Side-chain changes in a minibinder against a Bacillota TIR domain protein

The target is a CD-NTase-associated protein 12/Pycsar effector protein TIR domain-containing protein from Bacillota, possibly just one domain of it. The site combines helices, loops and a few strand residues.

Target sequence: MAELTGNRKSGNFRSKPTQTQEYERDANIFIVHGHDTLARIELKDYLQNTLGFPAPVILAELPDCGRTIIEKFEEQADQADIVFVLLTPDDFNHENQARARQNVIFELGYFIGKMGRKSGRVILLSKGNLDIPSDLSGILRIDIGQGIRTAGEDIRKAVKKALEAI

Starting binder, 87 residues: MSAEEEQRLNVINKLAFYLATGGVKAYEAYKRSKEALKFLVEKGKSASDDELKNEIFEFLKEYIGEERAEKAAEKVLKLLKELLALQ

The two are predicted to dock like this:
């Protein structure tokens, strides 16, 4: 019991001064996404403004084929503590079949190998009926078909568990 | 991008996904998957489905083990056959 420095509230006076401890944990939350800009923005907003974490890092795709997108991805990924992978309908082929963006699938595999299947640090968010790889044993999957906020409690629990595993 | 080029990327990304889950660094996973696809397409000109599946299995098992490689080879073979049908 070494918390006499005031980081735990025991009274009922101030209900907001504990916000400073949200930033004592320097956990880097990353978001891997396809083209569903709304889902990405909603997730970032929820993590940052509802759950109070520092702004998640959005792994952006490189527009220039002259540089190795994979090498830049690795440089950024080394900093990740927790990654959310958004699997959302990206486009339709000539037969009107929805599919997730395949670069996102590769990036999911990278984080699985880097962080481990059972670490809790890779959190999969899926929207719609997509062809998702079957080799996802141990990966937490949260359905966001009804929106990020509807899944919010599941997301909050997943993040808390991931933080305990770091 | 042509249908064939798109399907090549689908196969490469699927192979690279499996290598990456086995801990292969991202650049190397992509590079080795591109090389593997080149070999598989050439062999597919004369090989049976069983022969192609076995080649995929042997390639993957070094990274993800026999159990996972067996199931993965079935998934990759399906994509590879779609690519081969496009010429």
């Amino acid at each position: 019991m070494a918390e006499l420095t005031g980081n735990r509230k025991s009274g009922n006076f101030r209900s907001k001064p504990t916000q400073t401890q949200e930033y004592e944990r320097d956990a880097n939350i990353f978001i891997v996404h396809g083209h569903d800009t709304l889902a990405r923005i909603e997730l970032k907003d929820y993590l940052q403004n509802t759950l109070g974490f520092p702004a998640p890092v959005i792994l952006a795709e490189l527009p220039d084929c002259g540089r190795t997108i994979i090498e830049k991805f690795e440089e950024q990924a080394d900093q990740a503590d927790i990654v959310f992978v958004l699997l959302t309908p990206d486009d339709f082929n000539h037969e009107n079949q929805a599919r997730a963006r395949q670069n996102v699938i590769f990036e999911l595999g990278y984080f699985i190998g880097k962080m481990g299947r059972k670490s809790g640090r890779v959190i999969l968010l899926s929207k719609g009926n997509l062809d998702i790889p079957s080799d996802l044993s141990g990966i937490l999957r949260i359905d966001i078909g009804q929106g990020i906020r509807t899944a919010g409690e599941d997301i909050r629990k997943a993040v808390k568990k991931a933080l305990e595993a770091i | 991008m042509s249908a064939e080029e798109e399907q090549r990327l689908n196969v490469i990304n699927k192979l690279a996904f499996y290598l990456a889950t086995g801990g292969v660094k991202a650049y190397e996973a992509y590079k080795r998957s591109k090389e593997a696809l080149k070999f598989l397409v050439e062999k597919g000109k004369s090989a049976s489905d069983d022969e192609l599946k076995n080649e995929i299995f042997e390639f993957l098992k070094e990274y993800i083990g026999e159990e996972r490689a067996e199931k993965a080879a079935e998934k990759v073979l399906k994509l590879l056959k779609e690519l081969l049908a496009l010429q």

All structures and effects on binding here are computational predictions, not measurements. Mutations are always in the binder, and each mutant is compared with the parent sequence, meaning the best design so far.

The mutant p.Ala16Tyr/p.Ala20Asn changes two helix 1 alanines. Both touch target Phe106, and Ala20 also meets target Gly109 and Tyr110. The pair is predicted to weaken the interaction greatly. No reliable pose emerges, perhaps through crowding, though neither mutation can be blamed alone.

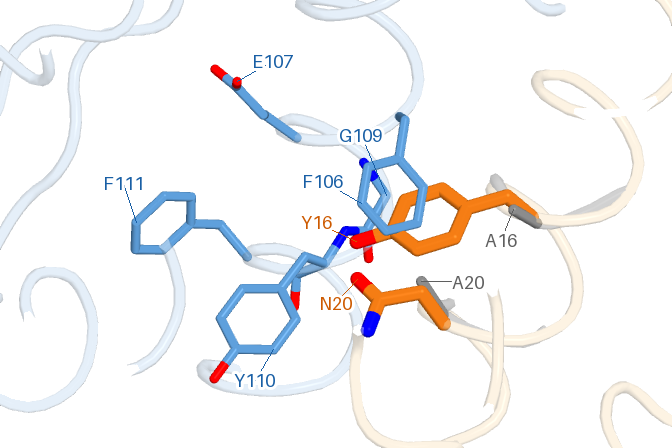
p.Ala16Tyr/p.Ala20Asn laid onto the parent pose near target Phe106, Gly109 and Tyr110, with old side chains gray, new ones orange and target residues blue. In every panel, a dashed line is a polar contact in that particular model; only those that persist from model to model count as bonds in the text.

In p.Lys14Trp, the helix 1 lysine being replaced only grazes target Pro133. This sequence is predicted to bind far more tightly and becomes the parent sequence. Tryptophan rests against target Ile105 and Pro133, probably burying nonpolar surface that lysine leaves exposed.

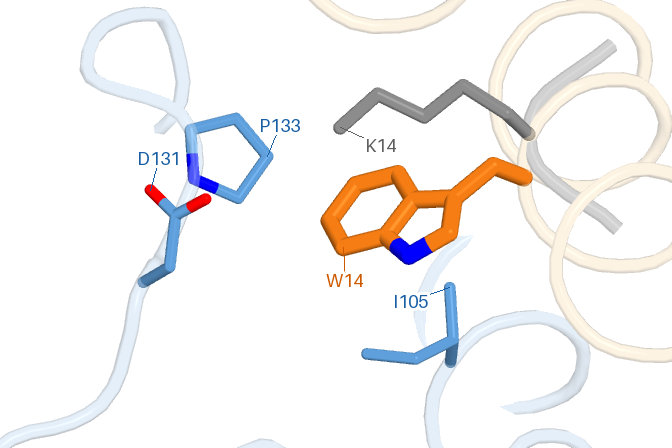
p.Lys14Trp beside target Ile105, Asp131 and Pro133.

The mutation p.Ala20Tyr replaces a methyl group now lying against target Gly109 and Tyr110. In predicted binding, it is a large step backward. Tyrosine adds target Phe106, but binder Thr21 loses target Gly109 and binder Ala26 loses target Phe106. The rigid ring may prop the surfaces apart.

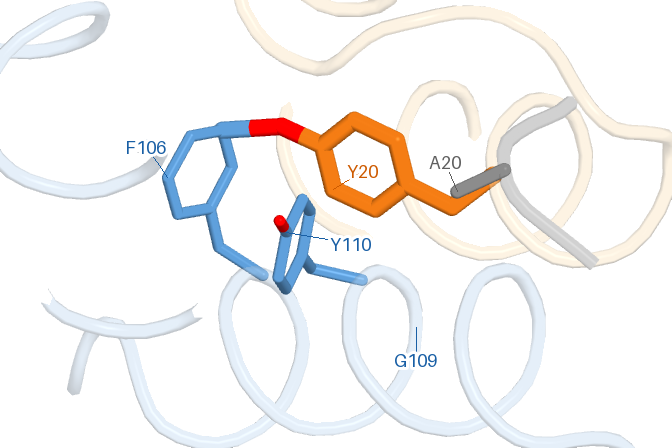
p.Ala20Tyr beside target Phe106, Gly109 and Tyr110.

On helix 2, p.Ala26Gln alters a residue that touches target Glu74, Phe106 and Tyr110, its backbone hydrogen-bonding to that glutamate. The modelled interaction weakens sharply. Glutamine adds contact with target Ile70 and a hydrogen bond to the target Phe106 backbone, yet binder Ala20 loses target Tyr110. New contacts apparently cannot repay the cost of fitting a longer side chain here.

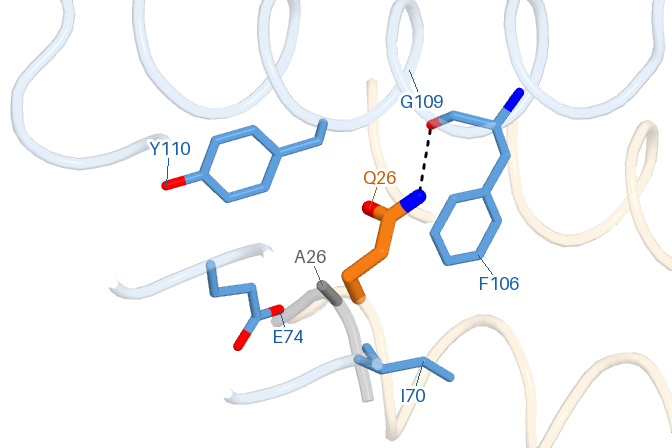
p.Ala26Gln among target Ile70, Glu74, Phe106 and Tyr110.

With p.Asn10His/p.Phe17Leu, helix 1 exchanges an asparagine touching target Gln102 and a phenylalanine nestled among target Ile105, Leu108, Gly109, Pro133 and Leu136. The mutant is expected to bind far more loosely. It has no dependable pose; leucine may underfill the hydrophobic patch, but histidine could also contribute.

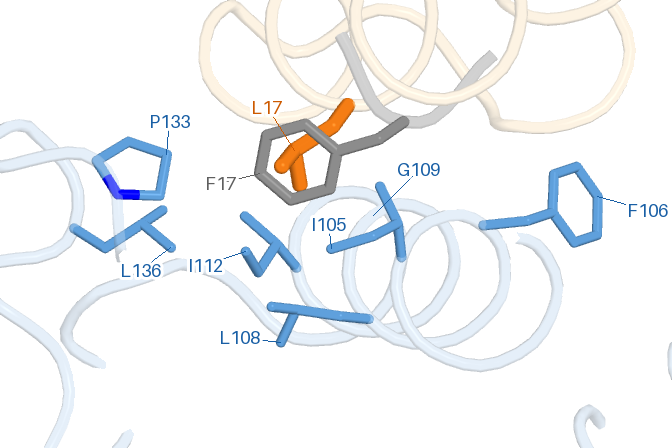
p.Phe17Leu among target Ile105, Leu108, Pro133 and Leu136.

The mutation p.Asn13Ala shortens a helix 1 side chain resting on target Gln102 and Phe106. For computed binding, this is a major setback. The binder's placement becomes uncertain, suggesting that asparagine provides a fit that a methyl group cannot.

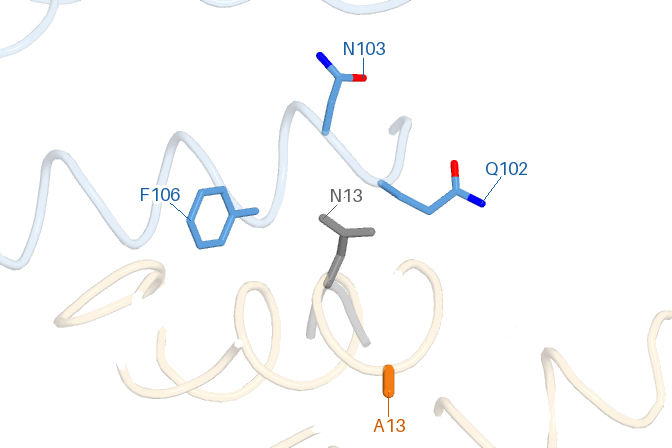
p.Asn13Ala laid onto the parent pose near target Gln102, Asn103 and Phe106.

On helix 4, p.Lys75Glu reverses a charge that forms a salt bridge with target Asp131. It strengthens the predicted interaction and is carried forward. Glutamate hydrogen-bonds to the side chain and backbone of target Ser134, while binder Trp14 gains target Asp131 and Ile132, and binder Tyr18 gains target Asp135. Closer seating along this loop likely outweighs the lost bridge.

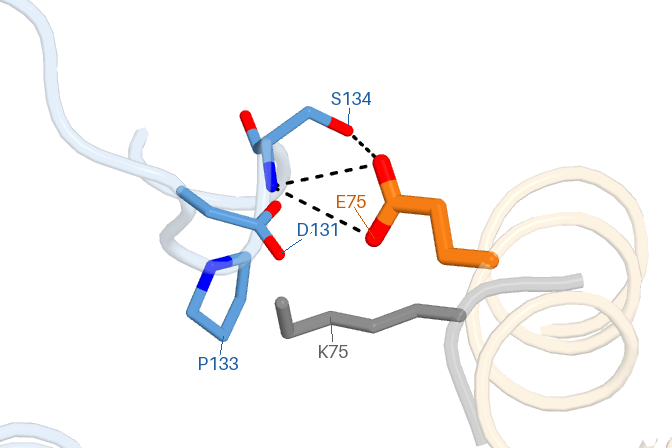
p.Lys75Glu beside target Asp131, Pro133 and Ser134.

In p.Phe17Asp, the outgoing ring occupies the same hydrophobic patch, now including target Ile112. This sequence is predicted to bind much more loosely. No convincing pose remains, plausibly because burying a carboxylate among nonpolar side chains is costly.

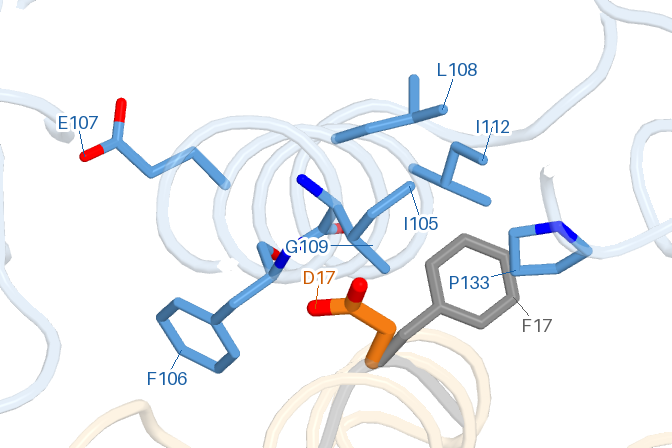
p.Phe17Asp laid onto the parent pose near target Ile105, Leu108, Ile112 and Pro133.

The mutant p.Ala20Gln/p.Thr21Val changes neighbors: the alanine touches target Gly109 and Tyr110, the threonine target Gly109 and Ile112. In predicted binding it is an improvement, and both mutations join the parent sequence. Glutamine keeps alanine's contacts and hydrogen-bonds to the target Phe106 backbone, while valine meets target Ile112. Binder Glu82 also gains a salt bridge with target Arg99. Flexible glutamine may fit where tyrosine does not, but the credit cannot be divided.

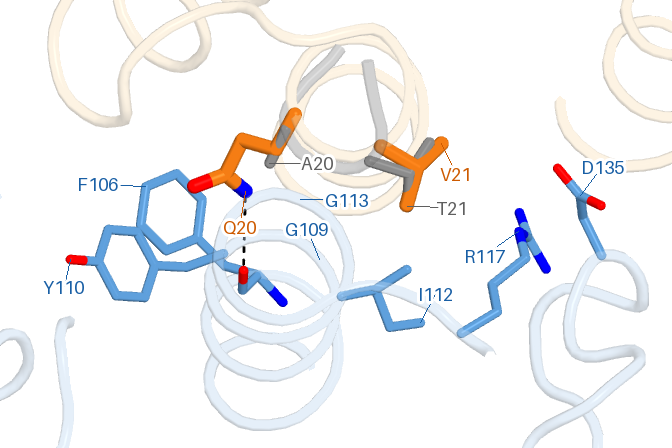
p.Ala20Gln/p.Thr21Val beside target Phe106, Gly109, Tyr110 and Ile112.

With p.Trp14Arg/p.Tyr30Lys, two aromatics become cations. The tryptophan covers target Ile105 and Asp131 through Pro133; the helix 2 tyrosine touches target Ile70 and Phe106 and hydrogen-bonds to target Asp64. The computed interaction weakens greatly. The binder sits differently, with arginine pairing with target Glu61 and lysine finding no steady partner. Lost aromatic packing may explain the shift.

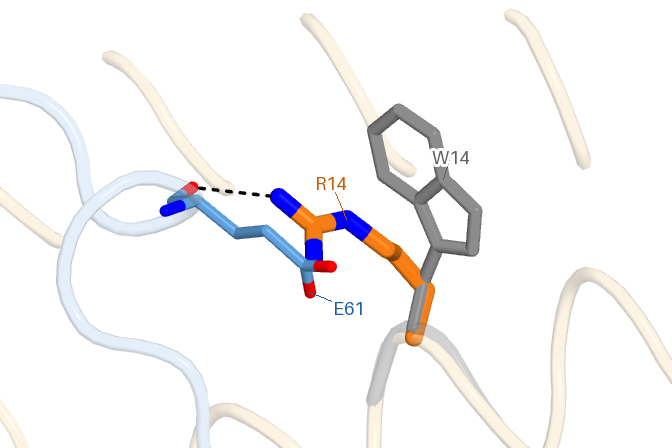
p.Trp14Arg near target Glu61, with the parent binder laid onto the new pose.

The mutation p.Tyr30His puts a smaller ring in place of that tyrosine beside target Asp64, Ile70 and Phe106. The mutant is expected to bind about as tightly, so the parent sequence stays. Histidine retains all these partners and hydrogen-bonds to the target Cys65 backbone, apparently doing much the same job.

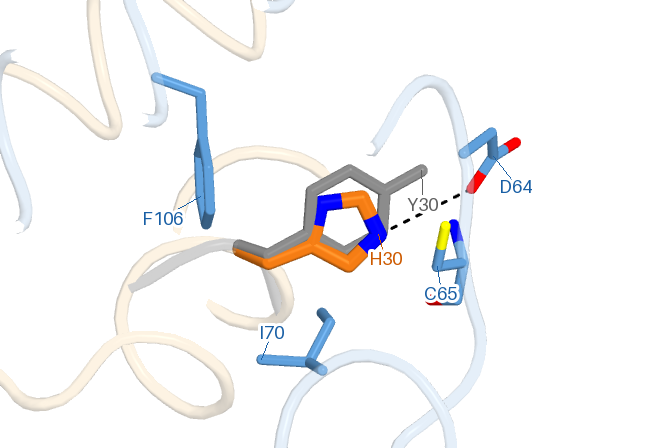
p.Tyr30His among target Asp64, Cys65, Ile70 and Phe106.

In p.Ala16Leu, the side chain facing target Phe106 grows. Predicted binding takes a step backward. Leucine still touches that ring, but binder Asn13 and Tyr30 lose it, and the tyrosine's hydrogen bond to target Asp64 disappears. Extra bulk seems to displace its neighbors.

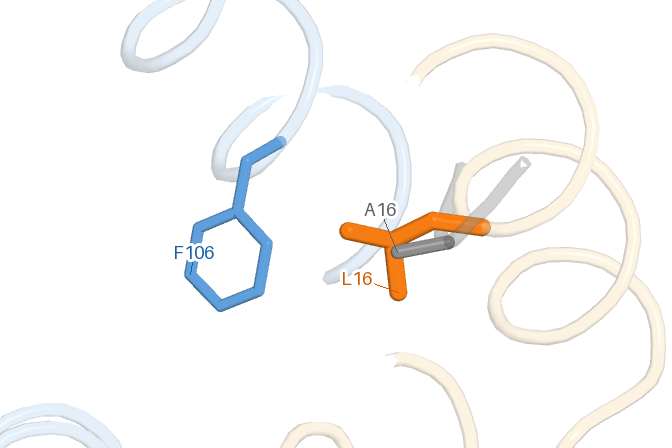
p.Ala16Leu beside target Phe106.

The mutant p.Ala26Thr/p.Lys71Phe replaces the alanine against target Glu74 and Phe106 and a helix 4 lysine that brushes target Ser134. It severely weakens the modelled interaction. Threonine touches target Ile70, Phe106 and Tyr110 but loses the backbone hydrogen bond to target Glu74; phenylalanine makes no lasting contact. Crowding at binder position 26 would match the glutamine result there, though it is not isolated.

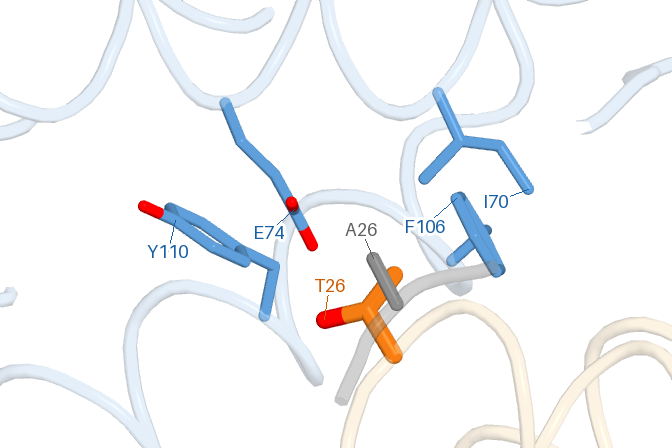
p.Ala26Thr among target Ile70, Glu74, Phe106 and Tyr110.

On helix 4, p.Glu82Ser removes a glutamate that contacts target Asn93 and His94 and pairs with target Arg99. Predicted tightness is about unchanged, and the mutation is not kept. Serine only skims target His94, so the lost polar contacts may be worth little in competition with water.

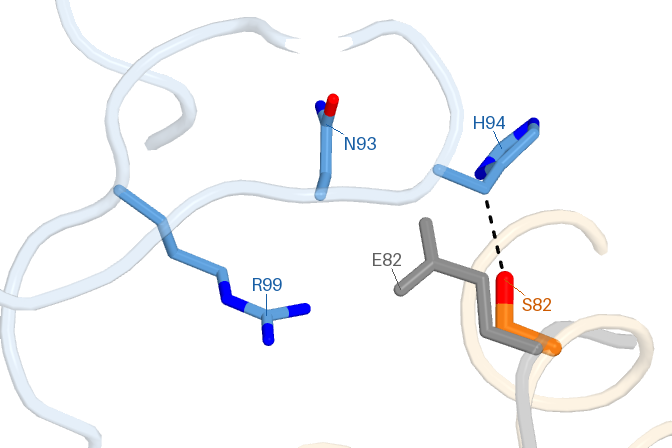
p.Glu82Ser near target Asn93, His94 and Arg99.

With p.Tyr27Phe/p.Tyr30Lys, helix 2 exchanges one tyrosine touching target Arg67 and Ile70 and another touching target Asp64, Ile70 and Phe106. Computed binding shows no clear gain or loss, and the parent sequence stands. Both replacements keep the nonpolar partners while losing the charged ones. This tolerance points to p.Trp14Arg as the likelier cause of the earlier drop involving p.Tyr30Lys.

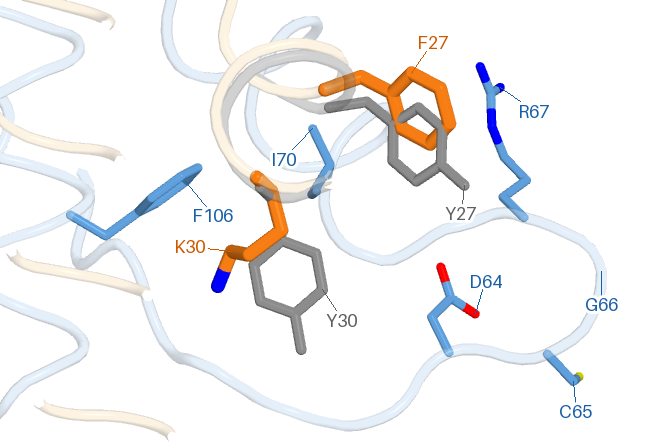
p.Tyr27Phe/p.Tyr30Lys near target Asp64, Arg67, Ile70 and Phe106.

The mutant p.Trp14Tyr/p.Arg68Asp alters the tryptophan spanning target Ile105 and Pro133, and a helix 4 arginine that pairs with target Asp135 near target Arg117. The predicted interaction is far weaker, with no trustworthy pose. Tyrosine may cover too little surface, aspartate may repel target Asp135, or both.

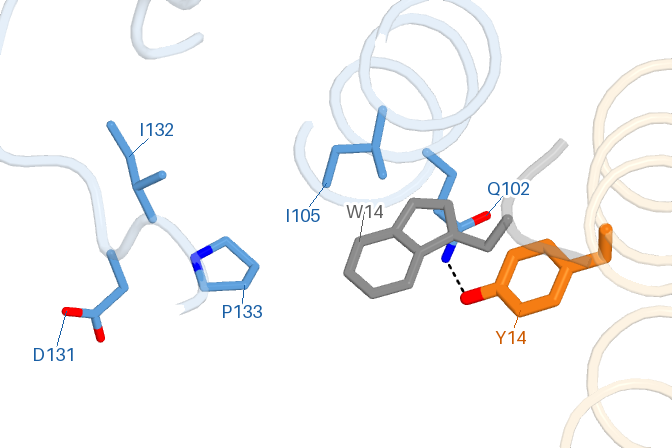
p.Trp14Tyr near target Ile105, Asp131, Ile132 and Pro133.

In p.Phe17Tyr/p.Gln20Tyr, tyrosines replace the ring in the target's hydrophobic patch and the glutamine bonded to target Phe106. This sequence is expected to bind far more loosely. Its placement is unresolved. Tyrosine at binder position 20 already fares poorly alone, so the effect of a hydroxyl at 17 remains unknown.

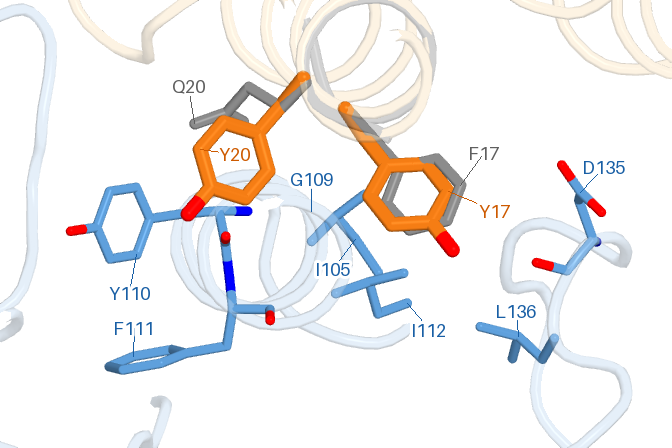
p.Phe17Tyr/p.Gln20Tyr laid onto the parent pose near target Ile105, Gly109, Tyr110 and Ile112.

The mutant p.Glu6His/p.Lys25His changes a helix 1 glutamate near the like-charged target Asp90 and a loop lysine scarcely reaching target Glu74. Predicted binding is roughly level, and neither mutation is kept. Binder His6 hydrogen-bonds to target Asp91, while binder His25 stays marginal. Both positions may be too peripheral to matter much.

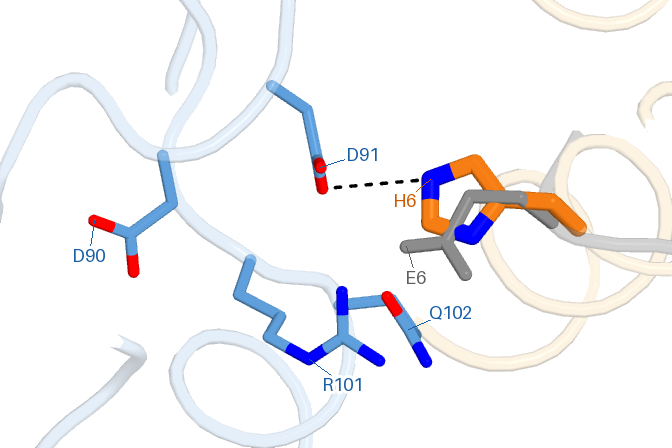
p.Glu6His near target Asp90, Asp91, Arg101 and Gln102.

The best design overall is p.Lys14Trp/p.Ala20Gln/p.Thr21Val/p.Lys75Glu, which has a confidently modelled interface and is predicted to bind far better than the start.

Final sequence: MSAEEEQRLNVINWLAFYLQVGGVKAYEAYKRSKEALKFLVEKGKSASDDELKNEIFEFLKEYIGEERAEKAAEEVLKLLKELLALQ

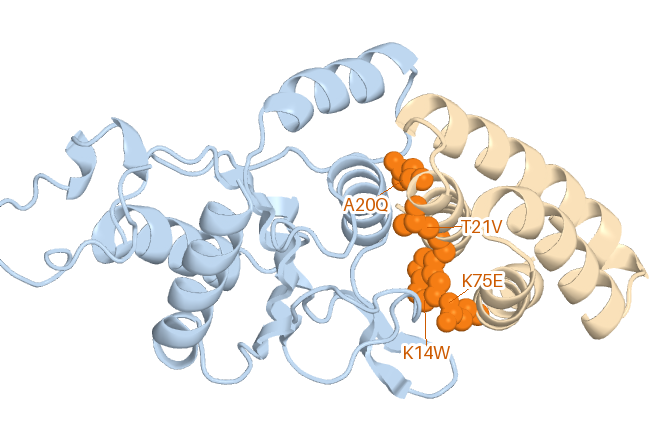
The whole final complex, with the target pale blue, the binder pale orange and side chains differing from the start as orange spheres.

The predictions favor a binder whose helix 1 carries the interface: Phe17 in the hydrophobic patch around target Leu108, Trp14 across target Ile105 and Pro133, and Asn13 against target Gln102 and Phe106. They also favor binder Gln20 and Val21 as a pair, offering a flexible hydrogen-bond donor beside a compact nonpolar group, and binder Glu75 as an acceptor for target Ser134.

Binder positions 16 and 26 fare best as alanine, whereas 6, 25, 27, 30 and 82 tolerate the replacements tried. The predictions argue against added bulk at 16 or 26, tyrosine at 20, a negative charge at 17, trimming 13 to alanine and, less certainly, giving up the tryptophan at 14.